Client: One leucine stands out on this target, a greasy side chain in a loop whose neighbours are mostly polar or charged. The protein is thiamine-phosphate pyrophosphorylase from Lishizhenia, possibly one domain of it, an enzyme of vitamin B1 synthesis. The binder is a nanobody of 119 residues, and both chains are numbered straight along the sequence, not by an antibody scheme.
Target sequence: MLILFTPEQDHPQEMEIVCALFEAGLERLHLRKPGANKEVYKAYLEALPSKYCNKVYLHQHHDLKAHFPEIKLHQRNQDLPNENFKAQTTGAHSIDEALEKLEHFEEVYLSPVFPSISKPGYESRETLSIAYLAAEKRSKIIALGGISSTTIEQAKSLGYQHFALLGTVWKAEDPLEIFRQLQMLV
Starting nanobody sequence: QVKLEESGGGLVQAGRSLRLSCAASEHLSSTYNMGWFRQAPGKERESVAVISWGGDDTSYADSVKGRFTISRDNAKKTLYLQMNSLKPEDTAVYYCAAGSIRKRSSLSWGQGTQVTVSS
How does the nanobody meet that leucine?

Consultant: It is the target's L80, and the binder's F37, V50 and L107 all rest against it in the starting model. Around it, the binder's N33, S52, D57 and S59 meet the target's polar N77 and Q78. CDR1 residues S29, S30 and T31 face the acidic E97 and E100 on a target helix, while CDR3 residues I101 and R102 reach K101, H104 and F105. The structures here are predictions, and so is every verdict on binding: both come from computation, and no experiment has tested them.

Client: Trial 1 is S30K + L107V, one mutation in CDR1 and one in CDR3. How does the pair compare with the start?

Consultant: It is more likely to bind, by the model, so both mutations are carried into the new parent. S30 had touched the target's E97 and hydrogen-bonded to E100; K30 shows no steady contact. L107 had covered the target's L80 and P81, and V107 keeps only L80. The contacts therefore don't explain the gain. A positive charge near two acidic residues may help K30, but the mutations came together and neither can claim the credit.

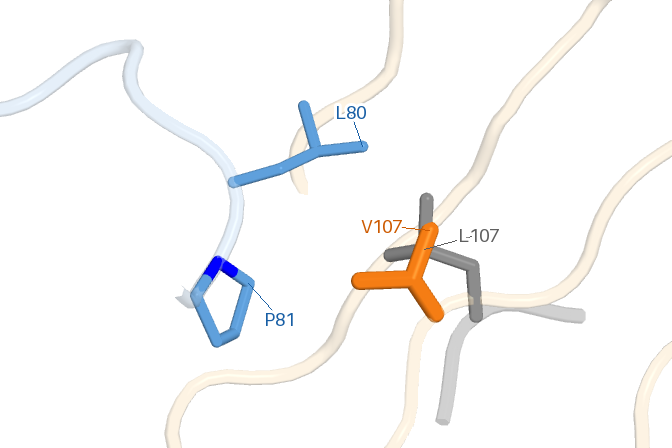
L107V from trial 1, with the old side chain gray, the new one orange and the target's L80 and P81 blue. Each close-up shows one of several predicted models, with close polar atoms joined by dashes; the text goes by what most predictions agree on, which may be fewer bonds.

Client: Trial 2 puts D57S in CDR2 and I101P in CDR3 of that parent. What happens?

Consultant: The model rates this double mutant far less likely to bind, and the parent stays. D57 had hydrogen-bonded to the target's N77 and H93, and I101 had lain against K101 and F105. The variant has no dependable predicted placement, so its new contacts can't be read. Serine is shorter and uncharged, and proline is a smaller greasy residue than isoleucine, so either swap could weaken its patch. The trial doesn't say which matters more.

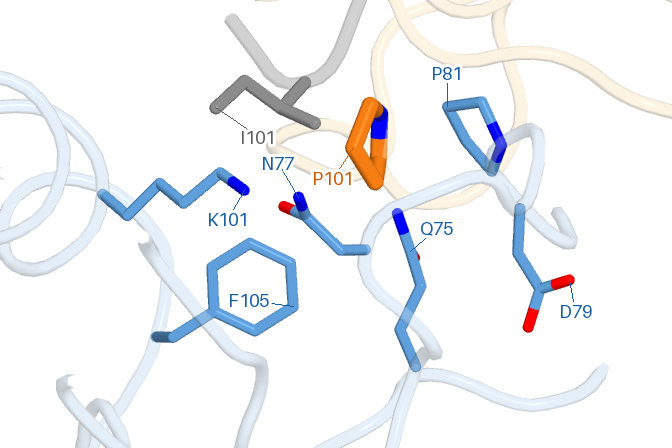
I101P from trial 2, laid onto the earlier design's pose, near the target's Q75, N77, D79, P81, K101 and F105.

Client: Trial 3 stays in CDR2 with I51F + S52G. Does the parent change?

Consultant: No, because the pair is much less likely to bind, by the model. In the parent, I51 makes only slight contact with the target's Q78, while S52 sits directly against it. Glycine has no side chain to offer Q78, and phenylalanine brings extra bulk beside it, so both changes are plausible culprits. The model finds no trustworthy pose, and the two effects remain tangled.

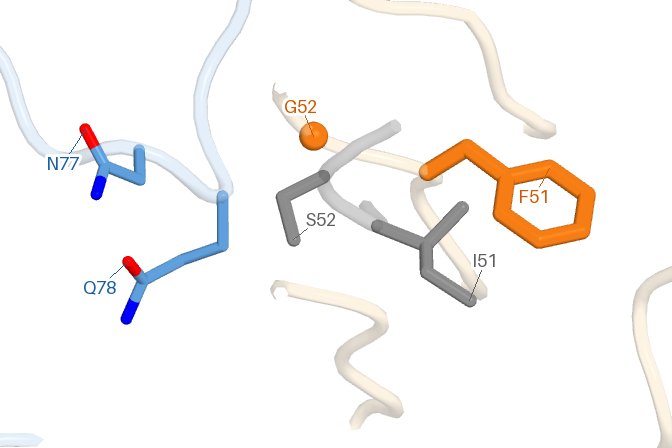
I51F and S52G from trial 3, beside the target's N77 and Q78.

Client: Trial 4 is a single mutation, S59L, also in CDR2. How does it fare?

Consultant: Far worse: by the model, S59L is much less likely to bind than the parent, which is kept. S59 hydrogen-bonds to the target's R76 and rests on Q78. Leucine's side chain can't hydrogen-bond, which probably makes it a poor partner for this polar stretch. Here the loss belongs to one mutation, although the variant's own pose is too uncertain to describe.

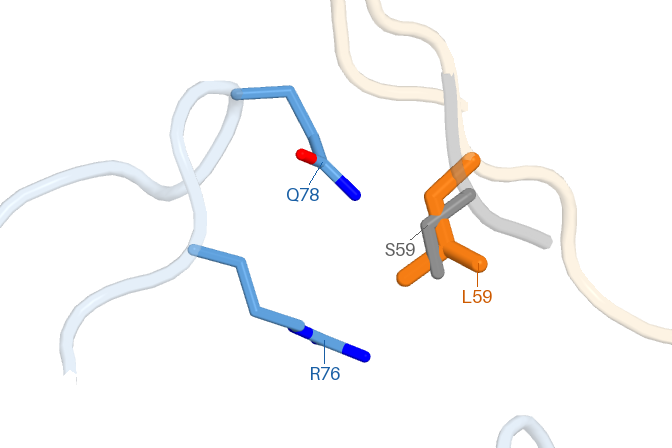
S59L from trial 4, beside the target's R76 and Q78.

Client: Trial 5 adds two lysines to CDR3, G99K + R102K. What does the model make of them?

Consultant: It sees a design much less likely to bind, so neither lysine is kept. G99 only grazes the target's L80 and P81, while R102 forms a salt bridge with E100 and lies against H104. R102K preserves the positive charge, whereas G99K pushes a long charged side chain toward a greasy spot. That makes G99K the likelier problem, but this is an inference: the mutations weren't separated, and the pose is unreliable.

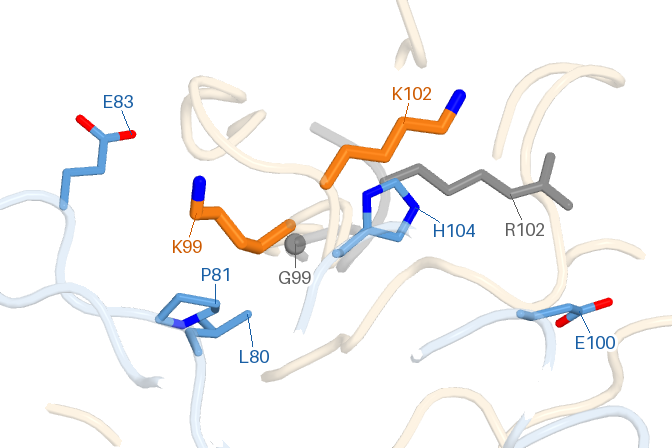
G99K and R102K from trial 5, near the target's L80, P81, E83, E100 and H104.

Client: Trial 6 changes CDR3 again, with V107F alone. Is a larger greasy residue better there?

Consultant: Not by the model, which finds V107F far less likely to bind than the parent. V107 rests on the target's L80, so phenylalanine keeps the greasy character and adds size. Bulk is the natural suspect, since polarity hardly changes. No firm placement emerges for the variant, and valine stays.

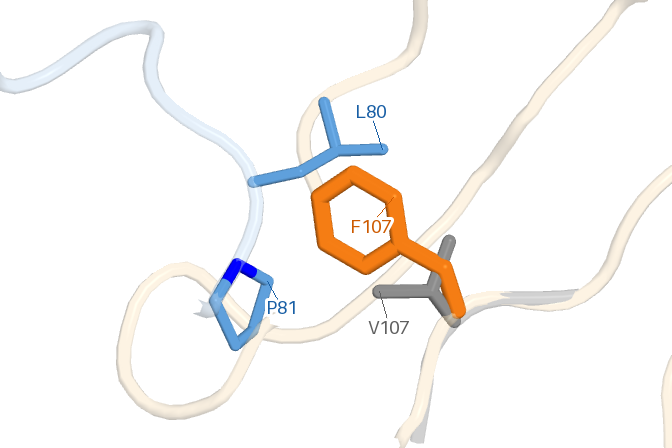
V107F from trial 6, laid onto the earlier design's pose, beside the target's L80 and P81.

Client: Trial 7 is D56V, in CDR2. What does losing that acid do?

Consultant: Very little: D56V is about as likely to bind as the parent, by the model, and the parent is left unchanged. D56 makes slight contact with the target's H93, and V56 settles more fully against it. The valine gains some packing but gives up a charge, and those effects may roughly cancel. This edge of the site appears tolerant.

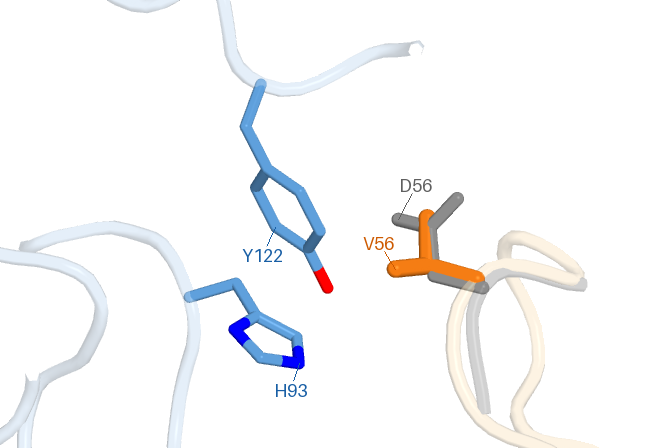
D56V from trial 7, near the target's H93 and Y122.

Client: Trial 8 combines T31I in CDR1 with D57H in CDR2. Any better?

Consultant: No, this pair is much less likely to bind, by the model, and the parent survives. T31 had lain against the target's E100; D57 had hydrogen-bonded to N77 and H93 while also covering Q78. Isoleucine swaps a polar side chain for a greasy one beside an acid, and histidine removes D57's negative charge. Either could hurt, but the trial can't divide the blame, and the variant's pose isn't reliable.

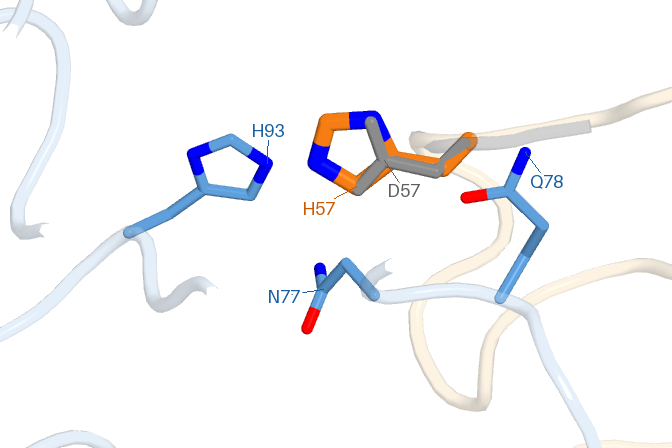
D57H from trial 8, laid onto the earlier design's pose, near the target's N77, Q78 and H93.

Client: Trial 9 is G35Q, at the end of CDR1. Is there room for a side chain?

Consultant: Not for this one, it seems: G35Q is far less likely to bind, by the model, and G35 remains in the parent. The glycine lightly touches the target's L80. Glutamine is both larger and polar, an awkward neighbour for leucine. The trial can't tell whether size or polarity does the harm, and no clear pose is available to help.

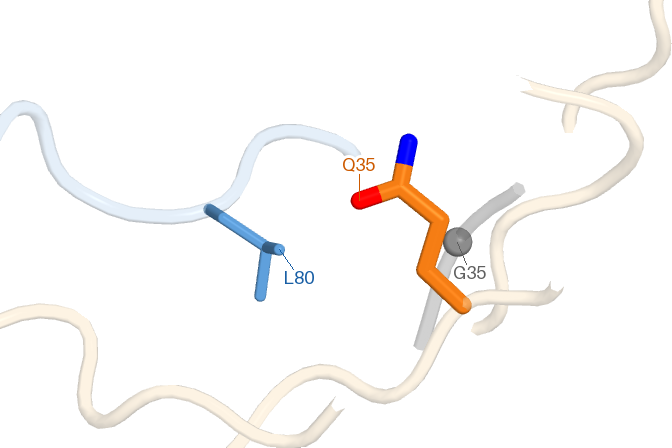
G35Q from trial 9, beside the target's L80.

Client: Trial 10 is S105P, in CDR3. What does proline do here?

Consultant: It makes the design much more likely to bind, by the model, and S105P joins S30K and L107V in the new parent. S105 had made only slight contact with the target's E83. P105 lies against P81 and K86, and nearby I101 shifts its contacts: it leaves K101, meets Q75 and P81, and forms a backbone hydrogen bond to K86. Proline's greasy, compact side chain plausibly suits P81. This was a single mutation, so the gain is its own.

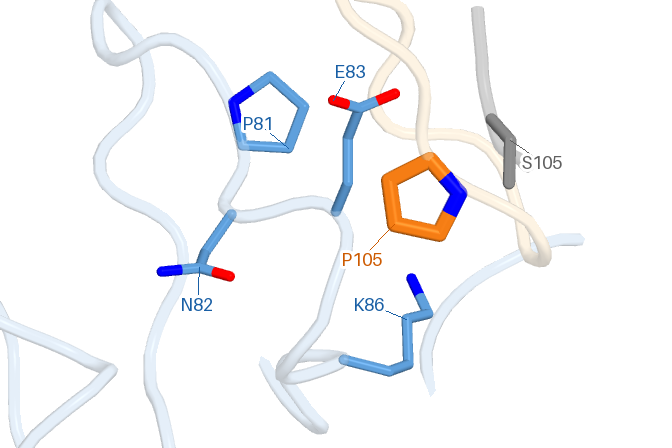
S105P from trial 10, near the target's P81, N82, E83 and K86.

Client: Trial 11 tests the same position with P105Y. Does an aromatic ring improve on proline?

Consultant: The model says no, and by a wide margin: P105Y is far less likely to bind than the parent. Y105 still touches the target's K86 and adds N82 and E83, but it leaves P81. I101 returns to K101, losing Q75, P81 and its backbone hydrogen bond to K86. The larger ring gains contacts of its own while the neighbouring ones are lost, which may be why it fails. P105 stays.

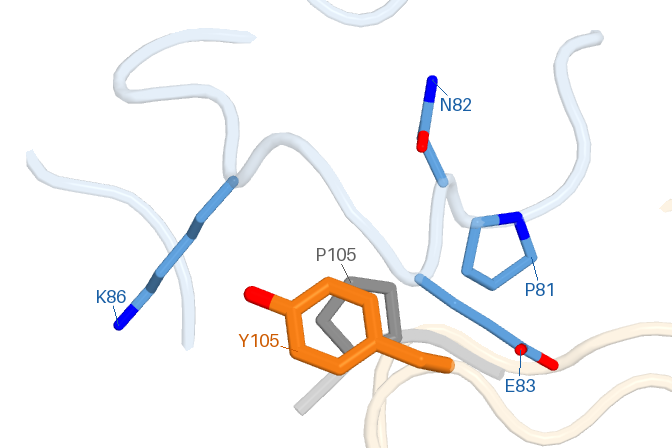
P105Y from trial 11, near the target's P81, N82, E83 and K86.

Client: Trial 12 is R102W, again in CDR3. Could tryptophan use that helix better?

Consultant: It touches more of the helix, yet it is much less likely to bind, by the model, so R102 is retained. R102 lies against the target's H104 and makes a backbone hydrogen bond to K86. W102 covers E100, K101 and H104 and hydrogen-bonds to H104. However, the backbone hydrogen bonds from R102 and I101 to K86, and from K103 to H104, disappear. Trading a positive charge for a bulky ring beside E100 may also cost something.

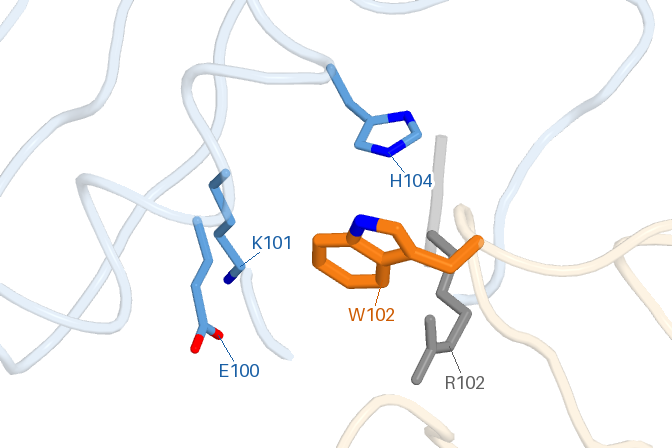
R102W from trial 12, with the old binder laid onto the new pose, near the target's E100, K101 and H104.

Client: Trial 13 is D57S by itself, in the current parent. What does it show?

Consultant: D57S comes out about as likely to bind as the parent, by the model, so nothing changes. S57 still rests on the target's N77 but loses D57's hydrogen bonds to N77 and H93. Elsewhere, D56 gains a hydrogen bond to H93 and S52 settles against N77, which may compensate. For trial 2, this shifts suspicion toward I101P, though cautiously, because the parent has changed since then.

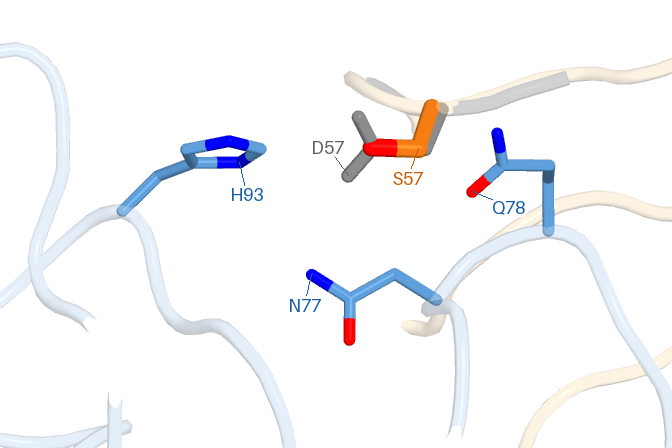
D57S from trial 13, near the target's N77, Q78 and H93.

Client: Trial 14 returns to position 35, this time with G35A. How does alanine do?

Consultant: G35A is more likely to bind, by the model, and it enters the parent beside S30K, L107V and S105P. A35 rests properly against the target's L80, which G35 had only grazed. Alanine adds a small greasy group, a sensible match for leucine. S29 and K30 also gain contacts with the E97 and E100 patch, although N33 loses some packing on Q78 and D79.

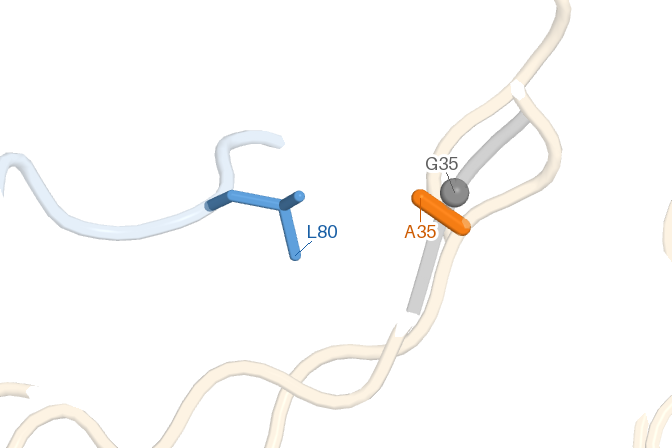
G35A from trial 14, beside the target's L80.

Client: Trial 15 tries V107F once more, now in this parent. Does the new setting rescue it?

Consultant: It doesn't: V107F is again far less likely to bind, by the model. This time the pose can be read. F107 still covers the target's L80, P81 and E83, but V107's backbone hydrogen bond to E83 is gone, and P105 no longer touches K86. The extra bulk may disturb this tight stretch. Valine remains.

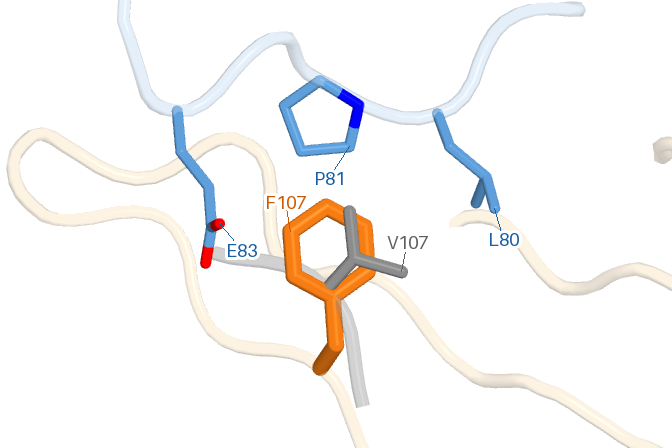
V107F from trial 15, near the target's L80, P81 and E83.

Client: Which design stands at the end?

Consultant: The best is the parent from trial 14, carrying S30K, G35A, S105P and L107V. It is much more likely to bind than the start, by the model, and its predicted interface is confident. K30, which showed no steady contact when it first appeared, now forms a salt bridge with the target's E100.
Final nanobody sequence: QVKLEESGGGLVQAGRSLRLSCAASEHLSKTYNMAWFRQAPGKERESVAVISWGGDDTSYADSVKGRFTISRDNAKKTLYLQMNSLKPEDTAVYYCAAGSIRKRPSVSWGQGTQVTVSS

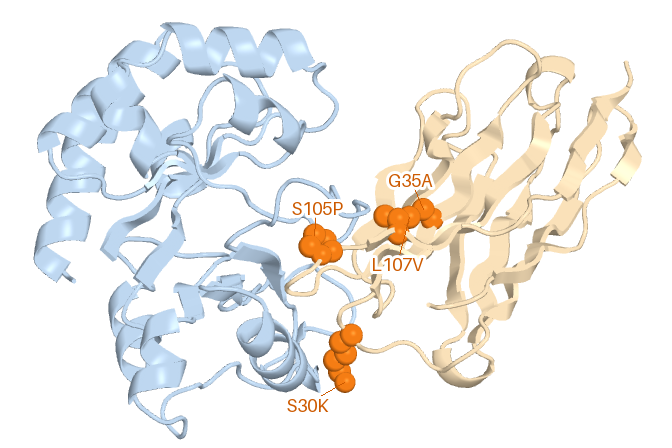
The whole final complex, with the target pale blue, the binder pale orange and the side chains that differ from the start as orange spheres.

Client: So what does this target want from a binder?

Consultant: Around the target's L80, the predictions favor compact greasy side chains: A35 and V107, supported by F37 and V50. Glutamine at 35 and phenylalanine at 107 both do badly. Beside P81 and K86, they favor proline at 105 over serine or tyrosine, with I101 kept as its neighbour; I101P was tried only alongside D57S, so the case against it is incomplete.

Along N77 and Q78, small polar residues fit best. S59 should stay polar, and S52 is probably worth keeping, though S52G was never tested alone. D57 tolerates serine, while D57H remains unresolved because it came with T31I. Near H93, D56 can become valine at little predicted cost.

Facing E97 and E100, a positive charge at 30 makes chemical sense, but S30K arrived with L107V, so its own share is unknown. At 102, arginine is favored over tryptophan; lysine was tried only with G99K. Above all, avoid bulk that disturbs neighbouring contacts: P105Y and R102W both touch more target residues at their own positions, yet both are predicted to bind far less well.